# Designing a nanobody against a VRR-NUC domain-containing protein

The target is a VRR-NUC domain-containing protein, with this sequence: MLEKMIEQKLGEAVKAKRGMCLKQTGIKGIPDRMVLLHDGKIGFVEVKQKGKKPRVLQVFRMKQLELLGFKCFVLDDVEQIGGIIDAIQSS

The starting nanobody, numbered sequentially rather than by an antibody scheme: EVQLVESGGGQVETGGSLRLSCQASGSTDSIISYAWFRQRPGKEREFVATIYSITGRTTYGSSVKGRFTISRDNAKSTVYLQMNSLKPEDTAVYYCYANLGGRPSWGQGTQVTVSS

Structure prediction before any mutation:
Amino acid sequence: MLEKMIEQKLGEAVKAKRGMCLKQTGIKGIPDRMVLLHDGKIGFVEVKQKGKKPRVLQVFRMKQLELLGFKCFVLDDVEQIGGIIDAIQSS
Amino acid sequence: EVQLVESGGGQVETGGSLRLSCQASGSTDSIISYAWFRQRPGKEREFVATIYSITGRTTYGSSVKGRFTISRDNAKSTVYLQMNSLKPEDTAVYYCYANLGGRPSWGQGTQVTVSS
């Protein structure tokens, strides 16, 4: 399944939870999507086509975000979307 | 490459306990976080718990918070899920997940069955 289709499905699922799914373009290697959910919950999601190798800069950025206390996930199949949204919403 | 192998699943009565293990092998230094997800019959895969490799911070799904505990043993490259006060609705295939920074790795799953 193409990245663009997975990104679209993520956006639809986030909207159904009355959240916002924002595309990130501010810094090289940052995860593609920032997911904003009820109660000020924020998570970063990298969408990848299956079999794609991670880039060194992307790994570095995810580690930075994790050290700052933000939730990060990698999404490569639509079946994972529900669980990832649940994880972002969790405490 | 990272491989994940779950173990510890089985059958237990309501109110009982189980401990799941997930052993990671391969390039385990690249793992940013571990998680457990589960898939109940006829349902989508849902989040159970996460533990972050650098900080050790944990988060839990609302249905398991207070009953389940995720932990890790870095020397053994193993992550655990201690499941207490089990209910029939906890019956599911439990999957171990690892975030490798740009690719996920998933185990094949282990069945947990909670009987009344």

All structures and binding outcomes here are computed predictions, not measurements.

## Round 1: I32L, Y52L, R57K, P104K

These substitutions span all three of the nanobody's binding loops: CDR1 (Ile32), CDR2 (Tyr52, Arg57) and CDR3 (Pro104). The starting design, our first baseline, cannot be placed reliably on the target, so the old residues have no known partners.

The predicted effect is negative. The variant's placement is also uncertain, leaving no contacts to explain why.

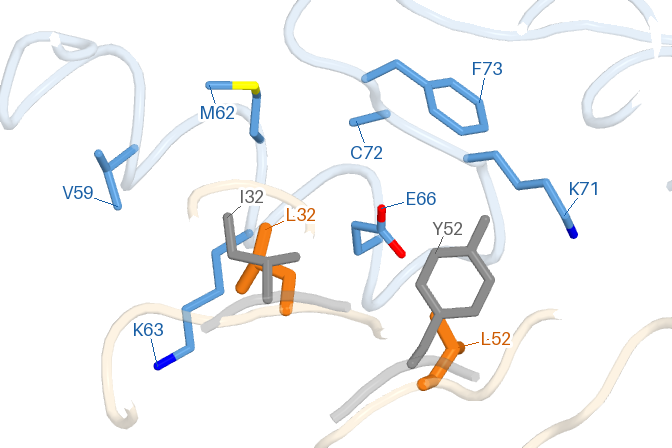
I32L and Y52L near target residues including Met62, Lys63 and Glu66, with old side chains gray, new ones orange and target residues blue. Here and below, any dashes link polar atoms that lie close in one sampled model; some don't hold up in repeat predictions, and the text doesn't count them.

## Round 2: I54F, Y97V, G102E

CDR2 receives an aromatic ring at Ile54, while CDR3 gives one up at Tyr97 and takes on a charge at Gly102. None of these residues has an established contact.

The result is a predicted loss. There is still no dependable binding pose, and no single substitution can be blamed.

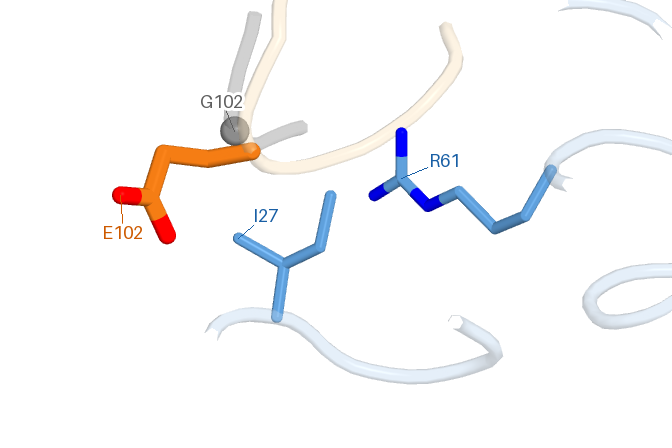
G102E with target Ile27 and Arg61, the old binder overlaid on the new pose.

## Round 3: Y52L

Tyr52, whose partners are unknown, becomes leucine with no other changes.

This is a predicted gain, and Y52L enters the baseline. A credible pose emerges, with Leu52 resting against target Glu66. A smaller nonpolar side chain may let CDR2 settle against the helix carrying that residue. By inference, something among the other Round 1 substitutions masked the benefit.

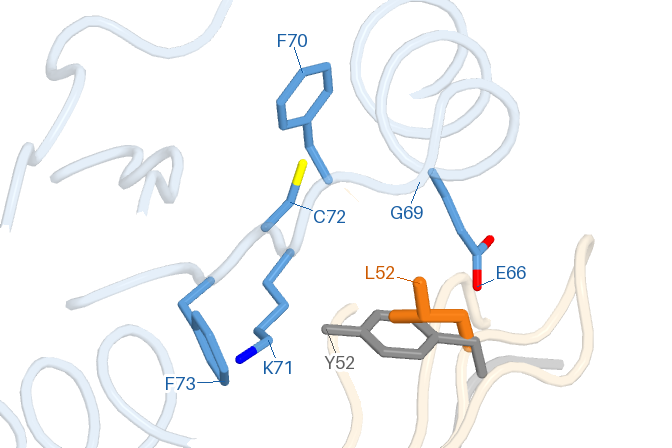
Y52L beside target Glu66 and the stretch from Gly69 to Phe73.

## Round 4: S53L

Ser53 in CDR2, which makes no lasting contact with the target, is swapped for a larger, hydrophobic leucine.

The predicted effect is neutral, so the baseline stands. Leu53 finds no partner either. Binder Ser33 picks up a hydrogen bond to target Glu66, without evident benefit.

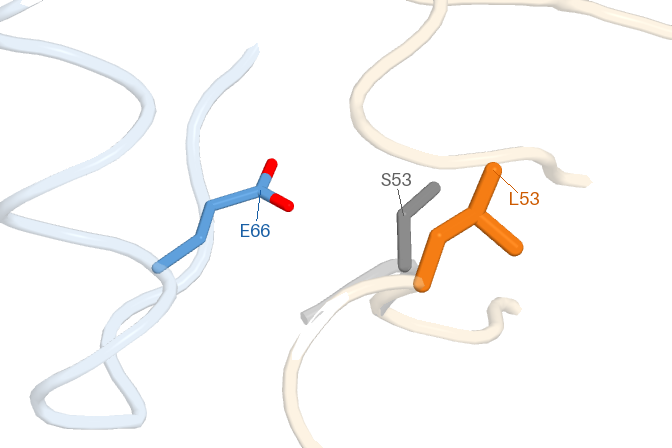
S53L shown with target Glu66.

## Round 5: S53K

The same unengaged serine now becomes a positively charged lysine.

A predicted loss follows, and the pose becomes unreliable. Since leucine is tolerated here, charge is a likelier cause than size, though no contact confirms it.

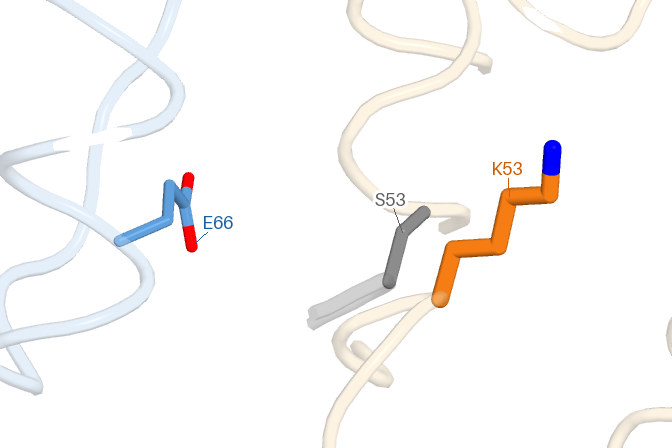
S53K shown with target Glu66.

## Round 6: I54R

Ile54 in CDR2 leans against target Lys63. Arginine replaces its compact hydrocarbon with a long, charged side chain.

The predicted effect is strongly negative, and the complex no longer has a clear arrangement. Isoleucine probably suits the nonpolar stem of that lysine, whereas arginine would bring two positive charges together.

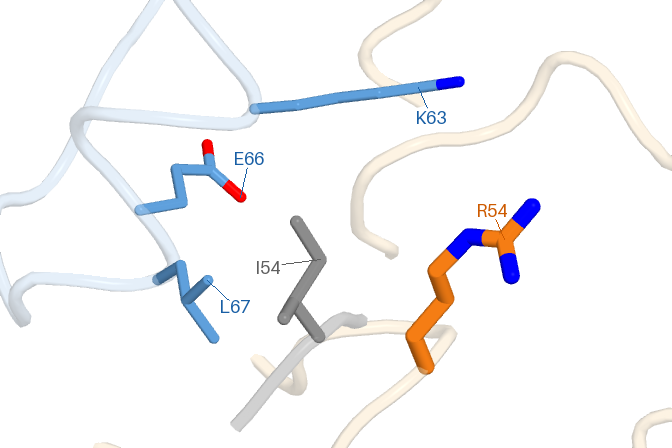
I54R near target Lys63, Glu66 and Leu67.

## Round 7: I32S, S33L, R57G, G102I

In CDR1, Ile32 lies against target Val59, Met62, Lys63 and Glu66, and Ser33 grazes target Glu66 and Cys72. Arg57 in CDR2 hydrogen-bonds to the backbone of target Gly69. Gly102 in CDR3 skims target Lys48, Pro54 and Val74.

Together the substitutions bring a large predicted loss, with no trustworthy pose. Removing hydrophobic contact at 32, removing the hydrogen bond at 57 and adding bulk at two small residues could each contribute.

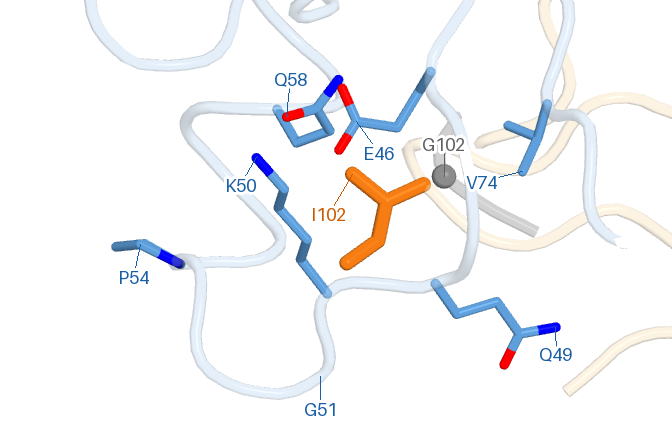
G102I among target residues including Glu46, Pro54, Gln58 and Val74.

## Round 8: R103H

Arg103 in CDR3, here changed to histidine, only brushes target Gly51, Lys52 and Val74.

The prediction is essentially unchanged, and arginine stays. His103 hydrogen-bonds to the backbone of target Lys52 and rests on target Pro54, a reminder that new contacts need not add up to a better design.

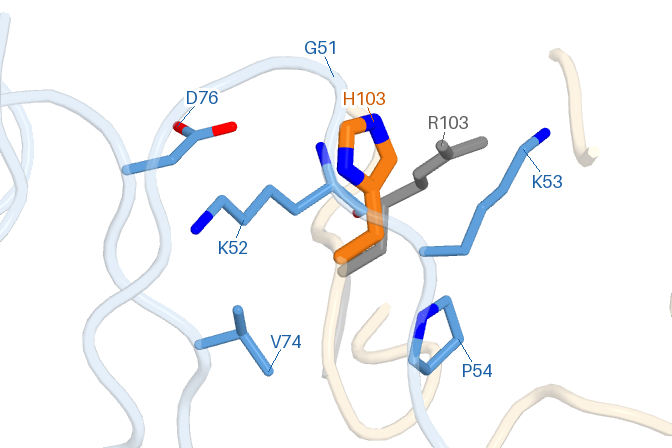
R103H beside the target stretch from Gly51 to Pro54, with Val74 and Asp76.

## Round 9: P104S

Pro104 in CDR3 sits against target Val74 and Asp76. Serine is smaller, polar and more flexible.

The predicted effect is positive, and P104S is carried forward. Ser104 keeps only the Val74 contact, so the contacts do not explain the gain. Releasing proline's backbone constraint may help the loop settle.

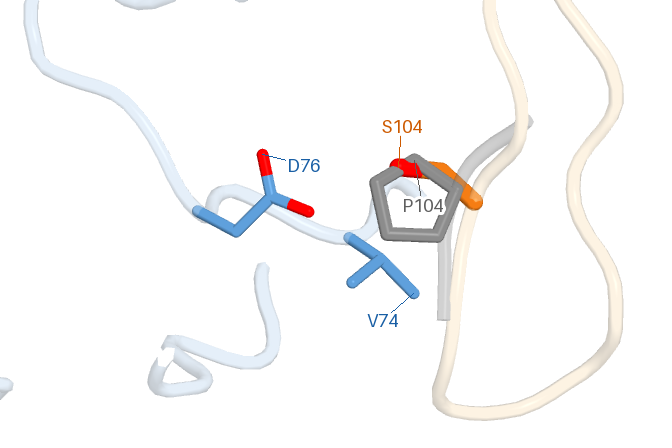
P104S with target Val74 and Asp76.

## Round 10: L52M, N99G, G102S

Leu52 touches target Glu66. In CDR3, Asn99 hydrogen-bonds to the backbone of target Cys72, and Gly102 lightly meets target Lys48, Pro54 and Val74.

The predicted loss is large, and the nanobody's position becomes uncertain. Glycine at 99 has no side chain to bond with the target's strand, which is one plausible cause, but the other two substitutions may matter as much.

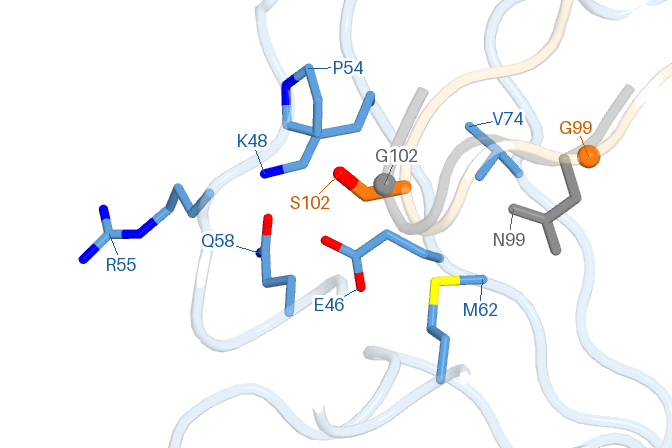
G102S and N99G near target residues including Lys48, Pro54, Met62 and Val74.

## Round 11: I32L, T55I, R103E

Ile32 contacts target Met62, Lys63 and Glu66. Thr55 in CDR2 just reaches target Leu67, and Arg103 now lies on target Pro54.

All three substitutions join the baseline on a predicted gain. Leu32 retains Met62 and Lys63, Ile55 sits firmly against Leu67, and Glu103 stays on Pro54. Binder Ser33 also hydrogen-bonds to target Glu66, and Leu52 meets target Gly69. Isoleucine is a natural hydrophobic partner for Leu67, and glutamate may suit the lysine-rich loop around Pro54, but neither is tested alone.

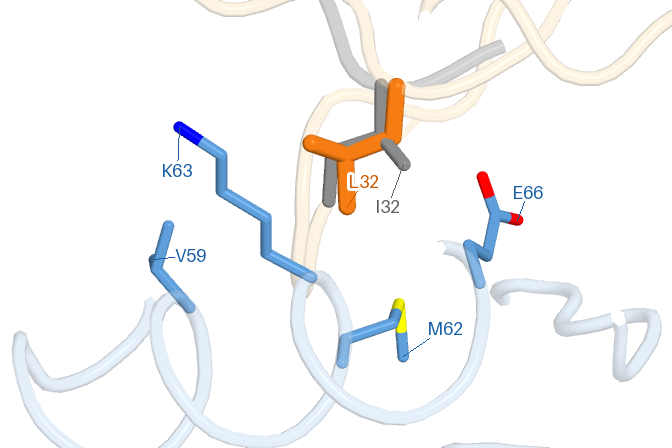
I32L against target Val59, Met62, Lys63 and Glu66.

## Round 12: I54L, R57K

Both CDR2 substitutions are conservative. Ile54 rests on target Lys63 and Leu67, and Arg57 hydrogen-bonds to the backbone of target Gly69.

The predicted effect is positive, and both are kept. Leu54 and Lys57 preserve those contacts, while the nanobody's framework adds more: Phe37 meets target Phe73, and Arg45 forms a backbone-to-backbone hydrogen bond with target Gly83. A subtle reshaping of CDR2 may let the whole domain sit closer.

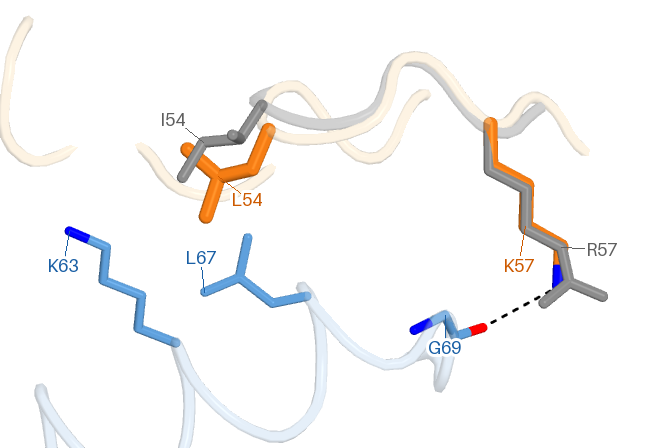
I54L and R57K with target Lys63, Leu67 and Gly69.

## Round 13: N99E, S104P

Asn99 now hydrogen-bonds to both target Glu66 and the backbone of target Cys72. Ser104, which reverts to proline, touches target Val74.

There is no clear predicted gain or loss, and the baseline holds. The pose is different, however: Glu99 forms a salt bridge with target Arg61, and Pro104 contacts target Lys28. Repulsion from Glu66 might disfavor the earlier arrangement, so the tie does not show that these residues are interchangeable there.

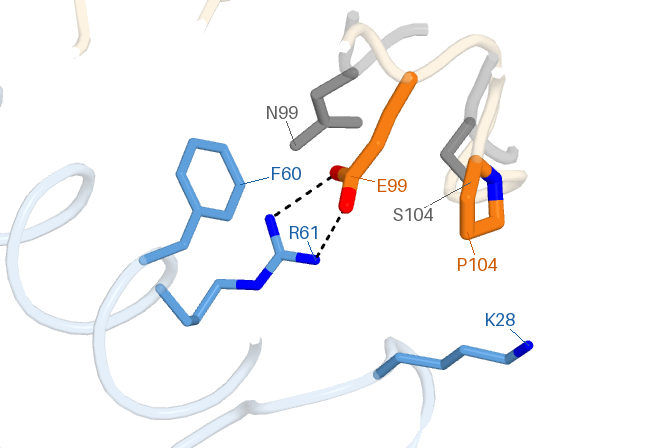
N99E and S104P with target Lys28, Phe60 and Arg61, the old binder overlaid on the new pose.

## Round 14: S53L

Leucine is tried at position 53 on the current baseline, where serine still has no regular partner.

The predicted effect is neutral, and the substitution is set aside. Leu53 remains unengaged. Binder Asn99 loses its hydrogen bond to target Glu66, suggesting that this bond is dispensable.

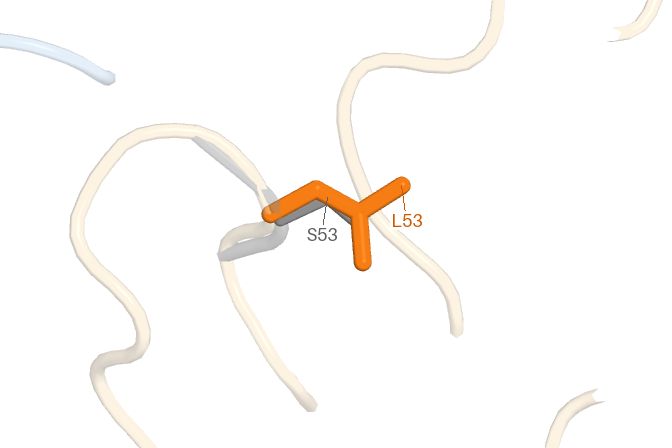
S53L, with no target residue close enough to draw.

## Round 15: G102P

Gly102 makes glancing contact with target Glu46, Lys48, Pro54, Met62 and Val74. Proline exchanges the most flexible backbone for the most restricted.

This produces a large predicted loss. Pro102 lies against target Arg55 and Gln58 instead, binder Thr59 reaches target Lys71, and the bond from Asn99 to target Glu66 disappears. Every replacement of Gly102 so far has been part of a loss, and this one is isolated. The loop probably needs glycine's tiny size or its backbone freedom.

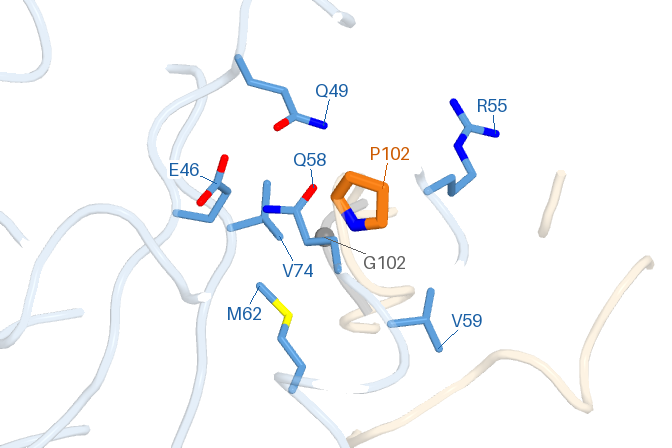
G102P near target residues including Arg55, Gln58, Met62 and Val74.

## Round 16: T28V, S53L

Thr28 in CDR1 and Ser53 in CDR2 both become hydrophobic. Neither has a persistent contact with the target.

The prediction stays level, so neither is adopted. The new side chains find no partners, which probably explains it. Elsewhere, binder Thr50 meets target Lys71, and Asn99 lets go of target Glu66.

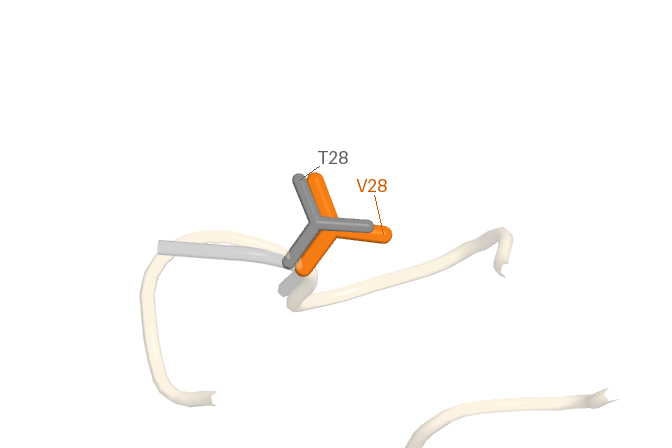
T28V, with no target residue within drawing range.

## Round 17: Y97W

Tyr97, at the base of CDR3, lies against target Phe73 and hydrogen-bonds to the backbone of target Val74. Tryptophan has a larger ring system and no hydroxyl.

The predicted effect is neutral, leaving the baseline in place. Trp97 keeps the Phe73 contact without the hydrogen bond. Binder Thr59 gains target Lys71, while Phe37 loses target Phe73 and Arg45 loses its bond to target Gly83. The broader aromatic surface may roughly offset what is given up.

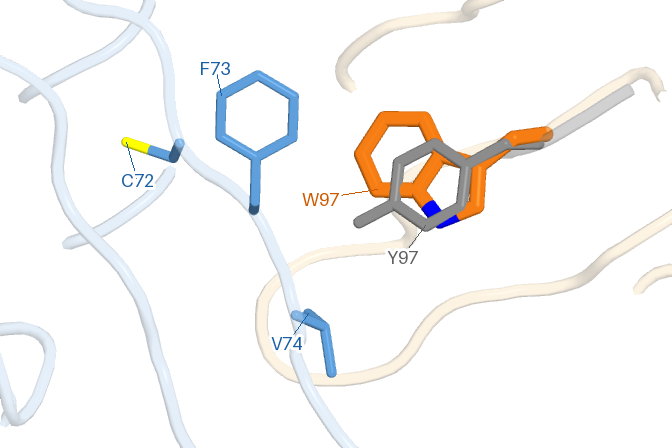
Y97W against target Cys72, Phe73 and Val74.

## Round 18: Y34R, S53L, T58I, Y97W

Tyr34 in CDR1 and Ser53 and Thr58 in CDR2 have no consistent target partners. Tyr97 contacts target Phe73 and the backbone of target Val74.

The combination yields a predicted gain and becomes the baseline. Arg34, Leu53 and Ile58 remain unengaged, and Trp97 sits on Phe73. Binder Thr59 gains target Lys71, but Phe37 leaves target Phe73, and Tyr60 and Lys65 lose hydrogen bonds to the backbone of target Ser91.

These contacts do not account for the gain. S53L and Y97W are each neutral alone, so it may come from Y34R, T58I or the substitutions acting together, perhaps by shaping the loops.

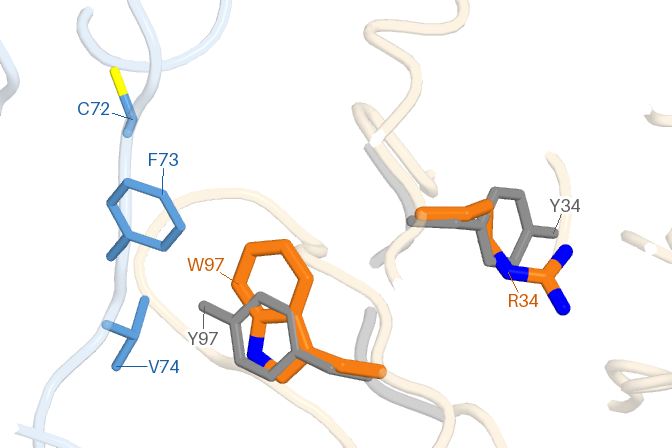
Y97W and Y34R with target Cys72, Phe73 and Val74.

## Round 19: I55K, N99S, G102F

Ile55 rests on target Leu67, and Asn99 hydrogen-bonds to target Glu66 and the backbone of target Cys72. Gly102 grazes target Lys48, Pro54, Met62 and Val74.

The predicted effect is strongly negative, and no reliable pose remains. Lysine puts a charge at a hydrophobic contact, serine may be too short to reach Asn99's partners, and phenylalanine displaces the sensitive glycine. Their individual effects cannot be separated.

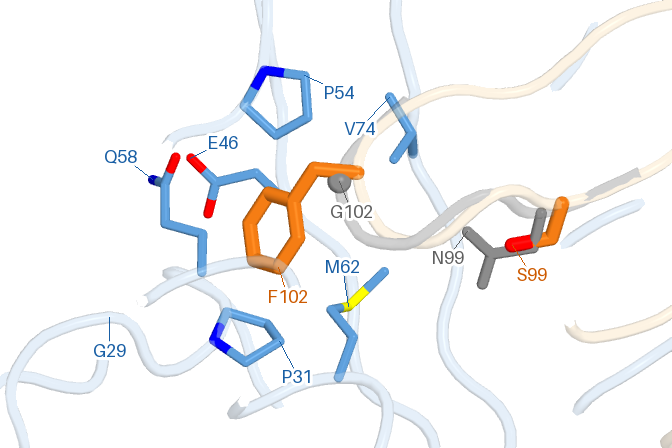
G102F and N99S among target residues including Glu46, Pro54, Met62 and Val74.

## What this target wants from a binder

The best design comes from Round 18. It carries I32L, Y34R, Y52L, S53L, I54L, T55I, R57K, T58I, Y97W, R103E and P104S, giving a large predicted gain over the start and a confidently modelled interface.

Its sequence is: EVQLVESGGGQVETGGSLRLSCQASGSTDSILSRAWFRQRPGKEREFVATILLLIGKITYGSSVKGRFTISRDNAKSTVYLQMNSLKPEDTAVYYCWANLGGESSWGQGTQVTVSS

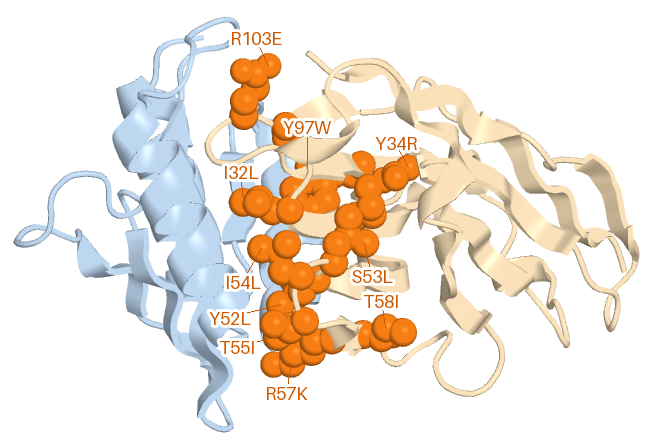
The final complex, with the target pale blue, the binder pale orange and side chains that differ from the start shown as orange spheres.

Along the target's helix, the predictions favor medium-sized aliphatic side chains: binder Leu32 on Met62 and Lys63, Leu54 on Lys63 and Leu67, and Ile55 on Leu67, with Ser33 hydrogen-bonding to Glu66. At the adjoining target Gly69, they favor leucine over tyrosine at binder position 52, and a hydrogen-bond donor such as Lys57 for the backbone.

At the target's strand, they favor an aromatic residue at binder position 97 against Phe73, Asn99 bonding to the Cys72 backbone, and a small Ser104 beside Val74. Glycine is preferred at 102, next to Glu103 on target Pro54.

The framework extends the modelled interface. Binder Phe37 and Arg45 meet target Gly83, Phe47 covers target Asp86, Ala87 and Ser90, Trp106 touches target Gln80, and Glu1 forms a salt bridge with target Lys53. Binder Glu46 sits close to target Asp86, a potential repulsion that remains untested.

The predictions argue most clearly against replacing Gly102 or placing a positive charge at binder positions 53 or 54. Charge at 55, serine at 32 and shorter residues at 99 also look risky, though they appear only alongside other substitutions.